User: The target is a phage protein with this sequence: MKNLEELKNRAIESGFKYAYGRFEEEVTPPHLIVTSPESDNFSADDKVFLKVNSLILELTTIKKDLEIENKIEENILYDVVWSKEETNIDDENVYNVSYFFEI
The starting design is a 76-residue minibinder: DKYYITFKIKRKGKYYYVDIEARKRGKILKLKVKIYYDGKKYYATFDFKFKVKKFSKLREVMRFIRKIARNIVKRL
Where do they meet?

Reply: All structures and effects on binding here are computed, not measured, and may be mistaken. The binder's first strand pairs with the target strand running from S83 to I89, through backbone hydrogen bonds. The binder's helix reaches target E85, T87 and F100.

User: What does Y4H+T6I do?

Reply: In the binder's pairing strand, Y4 lies against target K84 and E86, hydrogen-bonding to the latter, while T6 only grazes E86. The variant is predicted to be beneficial and becomes the parent for further mutations. H4 keeps the K84 contact and the hydrogen bond, and I6 rests on E86. Fuller packing there may help, though neither mutation is tested alone.

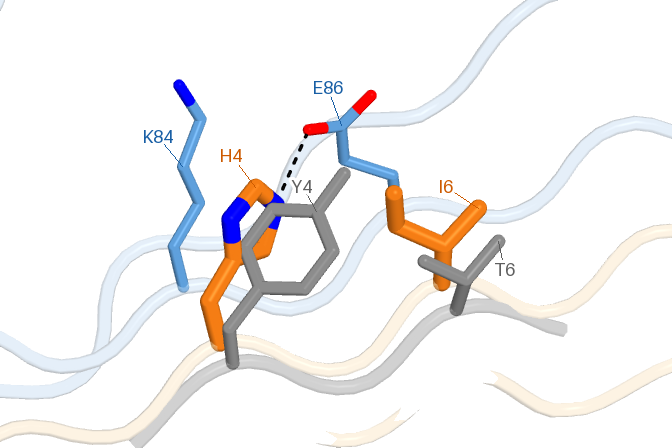
Y4H+T6I beside target K84 and E86, with old side chains gray, new ones orange and target residues blue. The close-ups each come from a single predicted structure, whose polar contacts are dashed; a bond that most other predictions lack is treated as absent in the text.

User: And H4M+R66I?

Reply: H4 hydrogen-bonds to target E86, and the helix residue R66 to target T87. The prediction is strongly deleterious, so the parent stays. No reliable pose emerges, but neither hydrophobic replacement is suited to making those bonds, which may explain the loss.

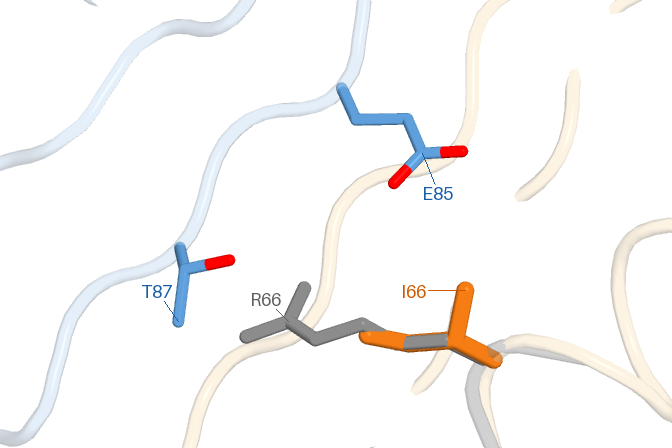
R66I overlaid on the parent's pose, near target E85 and T87.

User: What about I5R+R11L?

Reply: I5 pairs with the backbone of target K84 and E86 and leans on E85, while R11 brushes D91. This pair is predicted to be highly deleterious. The complex cannot be modelled with confidence, so I can only suggest that arginine fits poorly where a branched hydrophobic residue supported the strand.

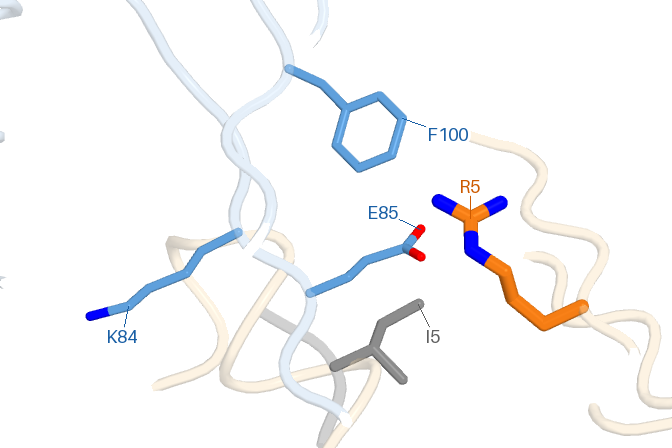
I5R overlaid on the parent's pose, near target K84, E85 and F100.

User: How does F7Y+R66K fare?

Reply: F7 lies across target E85 and T87, with backbone bonds to E86 and N88, and R66 hydrogen-bonds to T87. The predicted effect is strongly beneficial, and both mutations carry forward. Y7 preserves the ring's contacts, while K66 keeps the hydrogen bond and also packs against T87. The slimmer lysine may fit that threonine better, although tyrosine could contribute.

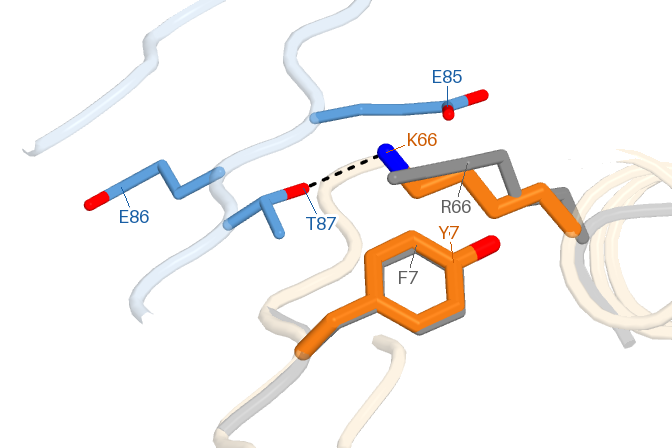
F7Y+R66K with target E85, E86 and T87.

User: What happens with I6R+Y7L?

Reply: I6 touches target E86, and Y7 covers E85 and T87. The variant is predicted to be severely deleterious. R6 forms a salt bridge with E86 but sits near the target's positive K64. L7 no longer reaches E85, and binder Y3 and K2 lose their contacts with target E85 and W82, respectively. Repulsion and lost packing probably outweigh the new bridge.

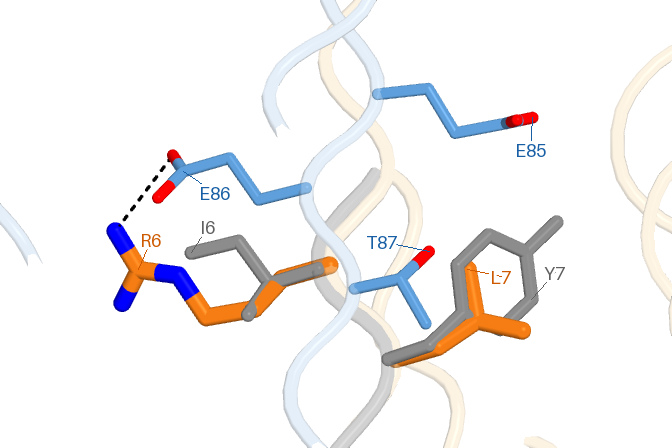
I6R+Y7L with target E85, E86 and T87.

User: And I5V+Y7R?

Reply: I5 and Y7 both pair with the target strand and press against its E85. Replacing them is predicted to be very deleterious, leaving no dependable pose. Arginine might seem a natural partner for glutamate, but removing the ring while shortening I5 may sacrifice too much packing.

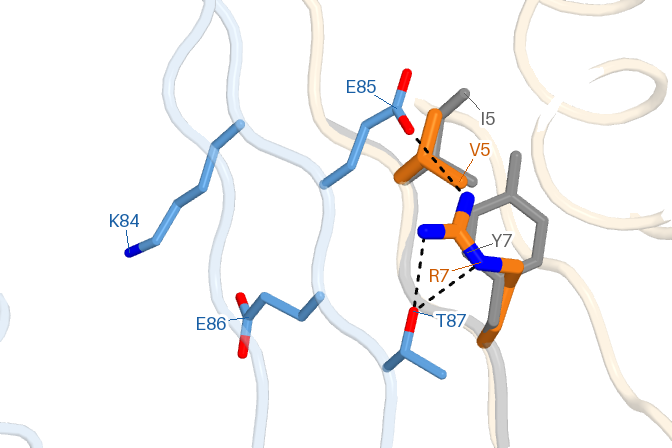
I5V+Y7R overlaid on the parent's pose, near target K84, E85, E86 and T87.

User: What does I6Y+Y7E give?

Reply: I6 rests on target E86, and Y7 on E85 and T87. Again the prediction is strongly deleterious. Y6 still meets E86, and E7 even hydrogen-bonds to T87, but it puts a negative charge beside E85. Binder Y3 also lets go of E85, and binder K2 of target W82. Charge repulsion is a plausible cause.

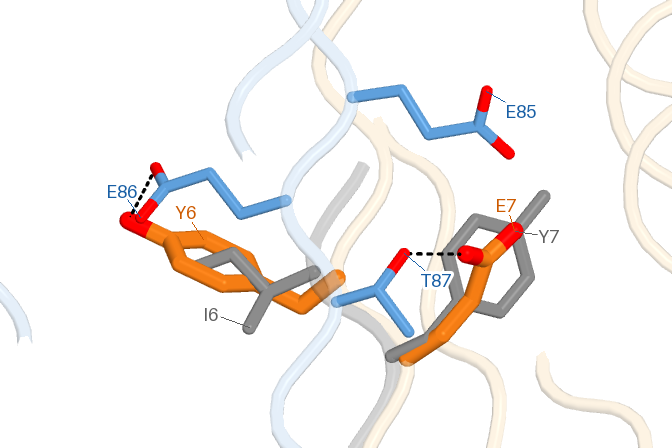
I6Y+Y7E with target E85, E86 and T87.

User: How about K2P+M62L?

Reply: K2, in the binder's opening loop, touches target V81 and W82; M62, in the helix, has no lasting target contact. This variant is predicted to be beneficial and becomes the parent. P2 retains only V81, L62 grazes target I89, and binder R11 gains a backbone hydrogen bond to target D90. Proline may steady the loop, or leucine may seat the helix better.

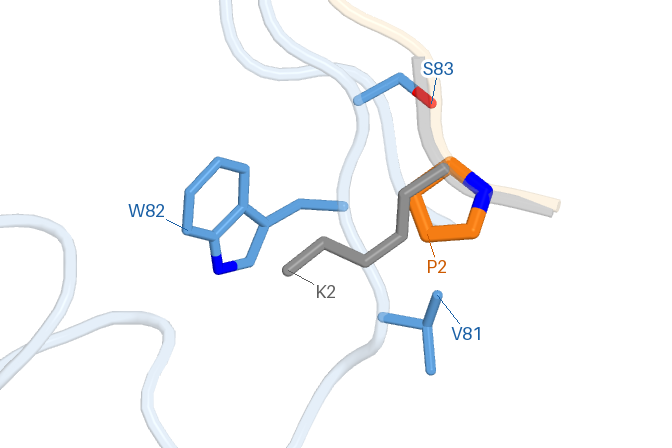
K2P with target V81, W82 and S83.

User: What comes of Y7F+F50E?

Reply: Y7 spans target E85 and T87, whereas the loop residue F50 makes no persistent target contact. The pair is predicted to be neutral and is not kept. F7 makes the same contacts and E50 stays off the target, though binder Y3 loses E85. The ring seems to matter more than its hydroxyl, hinting that K66 drove the earlier gain.

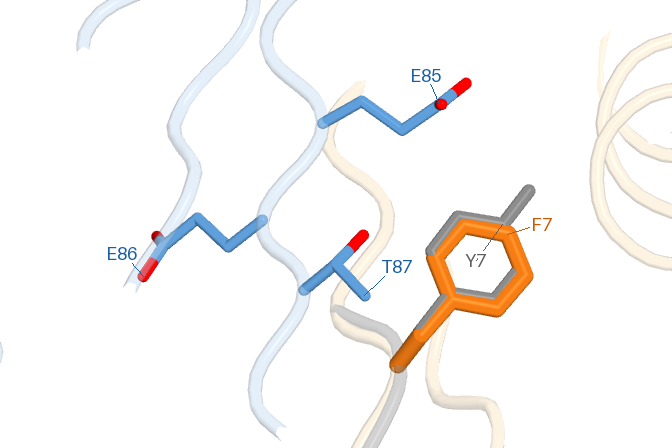
Y7F with target E85, E86 and T87.

User: And I9V+K10F?

Reply: I9 makes backbone bonds to target N88 and D90 and sits against I89, while K10 lies on D90. The prediction is neutral, leaving the parent in place. V9 and F10 maintain these contacts, although binder R11 loses its bond to D90. Valine, also branched and hydrophobic, appears an adequate substitute.

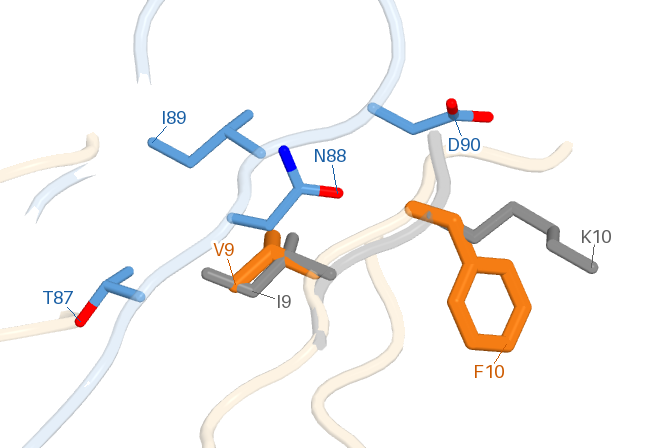
I9V+K10F with target T87, N88, I89 and D90.

User: What about Y3F+K10Q?

Reply: Y3, just before the binder strand, contacts target S83 and K84 and hydrogen-bonds to E85; K10 touches D90. This too is predicted to be neutral and is set aside. F3 holds S83 and K84 but loses E85, and Q10 stays on D90. Binder I5 also loses E85, while Y7 gains a hydrogen bond to it, perhaps compensating.

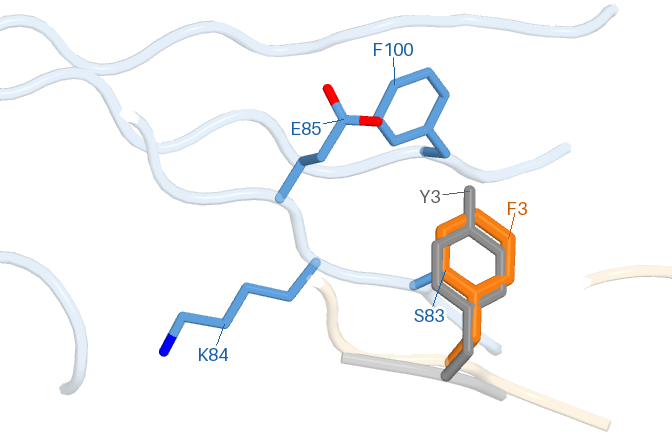
Y3F with target S83, K84, E85 and F100.

User: How does I9V+R70Y do?

Reply: I9 meets target I89, and R70 reaches from the helix to form a salt bridge with E85 and lie against F100. The variant is predicted to be strongly deleterious, with no trustworthy pose. Since I9V was tolerated earlier, losing arginine's charge pairing is the likelier cause.

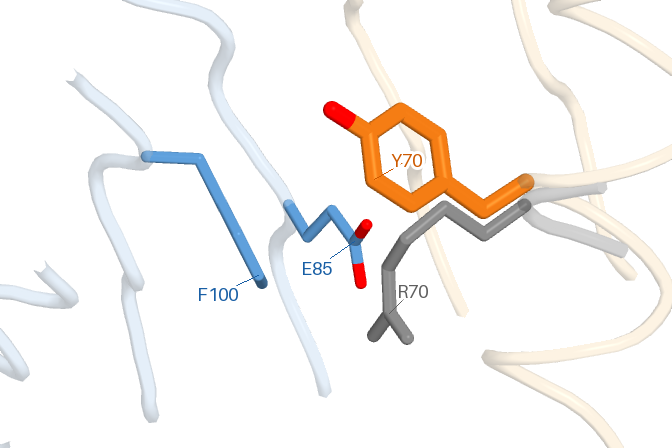
R70Y overlaid on the parent's pose, near target E85 and F100.

User: And I5V+R70F?

Reply: I5 packs against target E85, the glutamate that R70 bridges to. A large deleterious effect is predicted, and the binder's placement becomes uncertain. Phenylalanine could suit target F100 but cannot replace a salt bridge. I5V may share the blame, as it appears only in variants that fare badly.

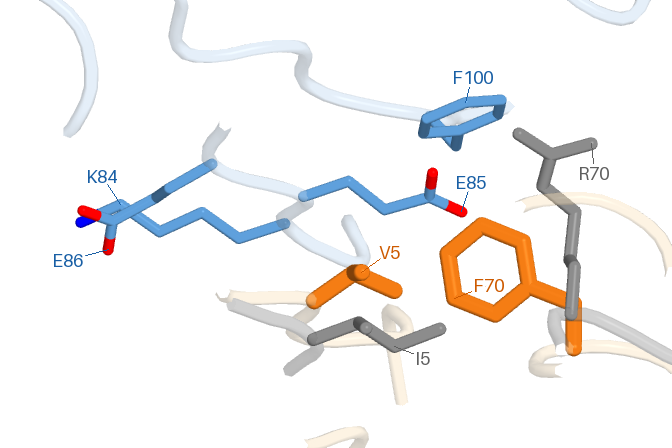
I5V+R70F overlaid on the parent's pose, near target K84, E85, E86 and F100.

User: What does L58A+K66I do?

Reply: Both sit in the helix, where L58 skims target I89 and K66 packs and hydrogen-bonds with T87. The change is predicted to be highly deleterious. Neither new residue keeps a stable target contact, and binder R11 loses its D90 bond. Isoleucine probably lacks the reach and polar tip for T87, though alanine might also loosen the binder's fold.

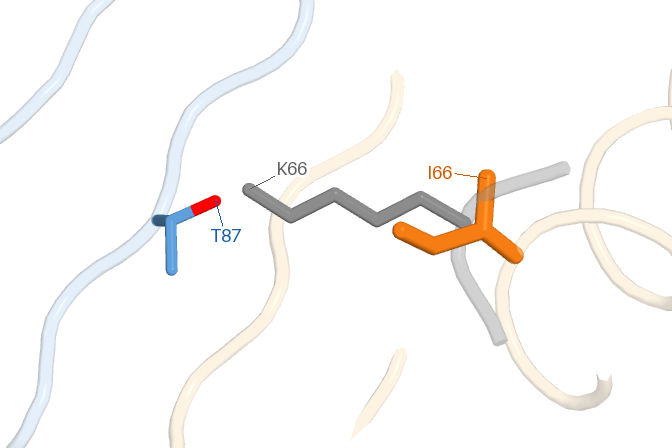
K66I with target T87.

User: What about H4D+I9Y?

Reply: H4 touches target K84 and hydrogen-bonds to E86, and I9 rests against I89. The predicted outcome is severely deleterious. Without a credible pose the cause is uncertain: aspartate may repel E86, and tyrosine may be too bulky beside I89.

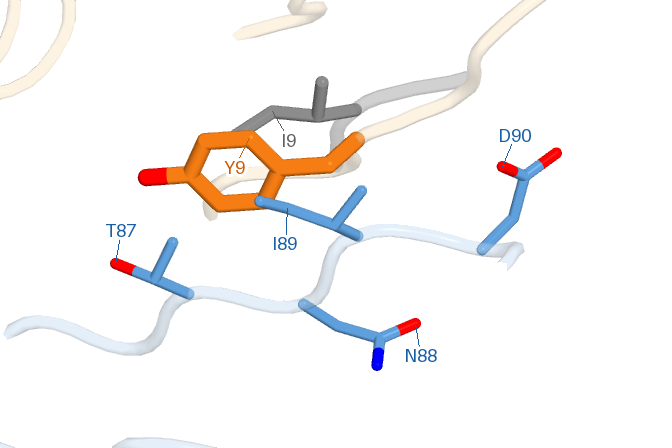
I9Y overlaid on the parent's pose, near target T87, N88, I89 and D90.

User: And K10H+L58M?

Reply: K10 lies on target D90, and L58 lightly contacts I89. This variant is predicted to be neutral, so the parent remains. H10 still meets D90, while M58 drifts from I89 and binder R11 loses its D90 bond. Neither lost contact appears essential.

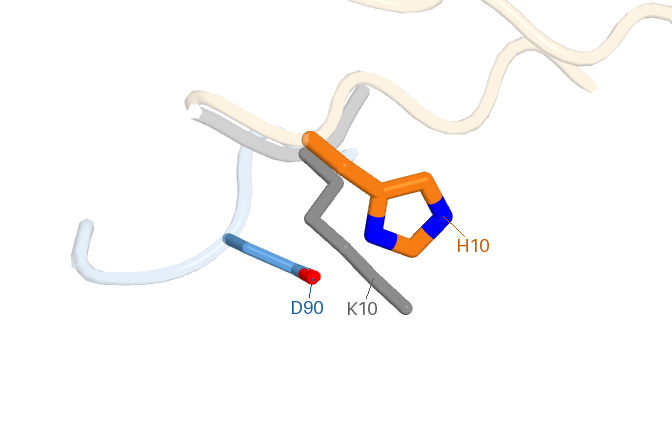
K10H with target D90.

User: How does K8F+K66R fare?

Reply: The strand residue K8 just brushes target N88, and K66 both packs and hydrogen-bonds with T87. The pair is predicted to be deleterious. F8 remains marginal, and R66 keeps the bond without the packing. Binder Y7 also loses target E85, and R11 its D90 bond. This fits a preference for lysine at 66, without excluding a cost from K8F.

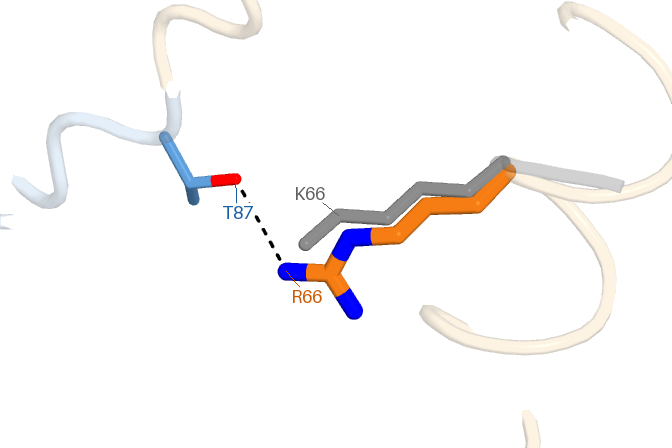
K66R with target T87.

User: What happens with P2N+I9V?

Reply: P2 sits against target V81, and I9 against I89. The prediction is neutral, and neither mutation is kept. N2 trades V81 for target W82, touching it and hydrogen-bonding to its backbone. V9 preserves the strand contacts, though binder R11 loses its D90 bond. The opening loop seems to have more than one workable arrangement.

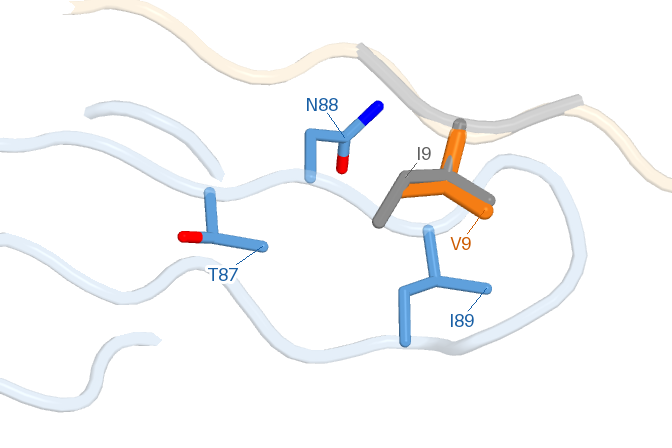
I9V with target T87, N88 and I89.

User: And Y7S+I9Q?

Reply: Y7 covers target E85 and T87, and I9 touches I89 while pairing with N88 and D90. The variant is predicted to be strongly deleterious. S7 keeps its backbone bonds and T87 but loses E85. Q9 retains only a backbone bond to N88, and binder K10 leaves D90. These polar replacements probably pack too poorly to hold the strand's end down.

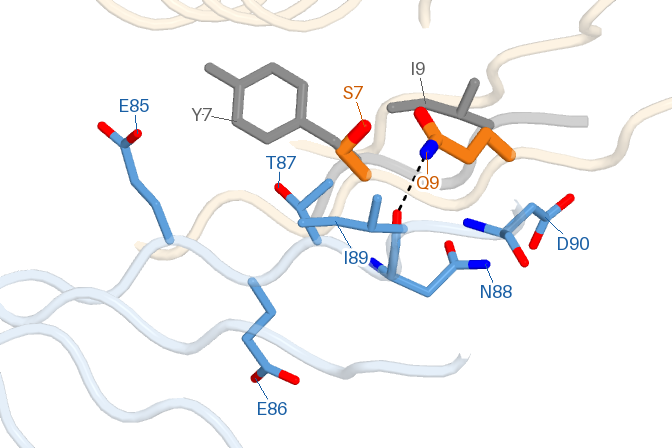
Y7S+I9Q with target E85, E86, T87, N88, I89 and D90.

User: Which design is best overall?

Reply: It carries K2P+Y4H+T6I+F7Y+M62L+R66K and is predicted to be far better than the start, with a confidently modelled interface.
Its sequence is: DPYHIIYKIKRKGKYYYVDIEARKRGKILKLKVKIYYDGKKYYATFDFKFKVKKFSKLREVLRFIKKIARNIVKRL

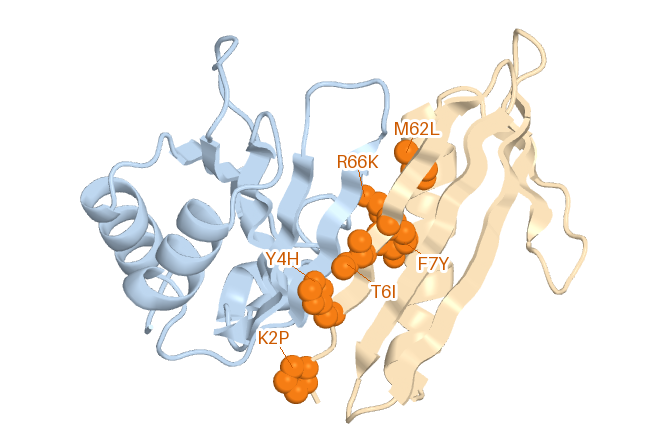
The final complex, with the target pale blue, the binder pale orange and side chains that differ from the start as orange spheres.

User: What does this target want from a binder?

Reply: The predictions favor a strand that pairs with the target backbone from K84 to D90, with isoleucine at binder position 5, tyrosine or phenylalanine at 7, and isoleucine or valine at 9. Those side chains cover target E85, T87 and I89, while binder H4 and I6 together suit K84 and E86 on the other face. From the helix, the predictions favor K66 against target T87 and R70 bridging to E85 beside F100. Binder positions 2, 3 and 10 accept the substitutions tried.

Because the mutations come in pairs, single-position rules are inferences. The modelled results argue against non-aromatic residues at binder position 7, arginine at 5, bulky or polar residues at 9, hydrophobic replacements at 66 or 70, and negative charges next to target E85 or E86.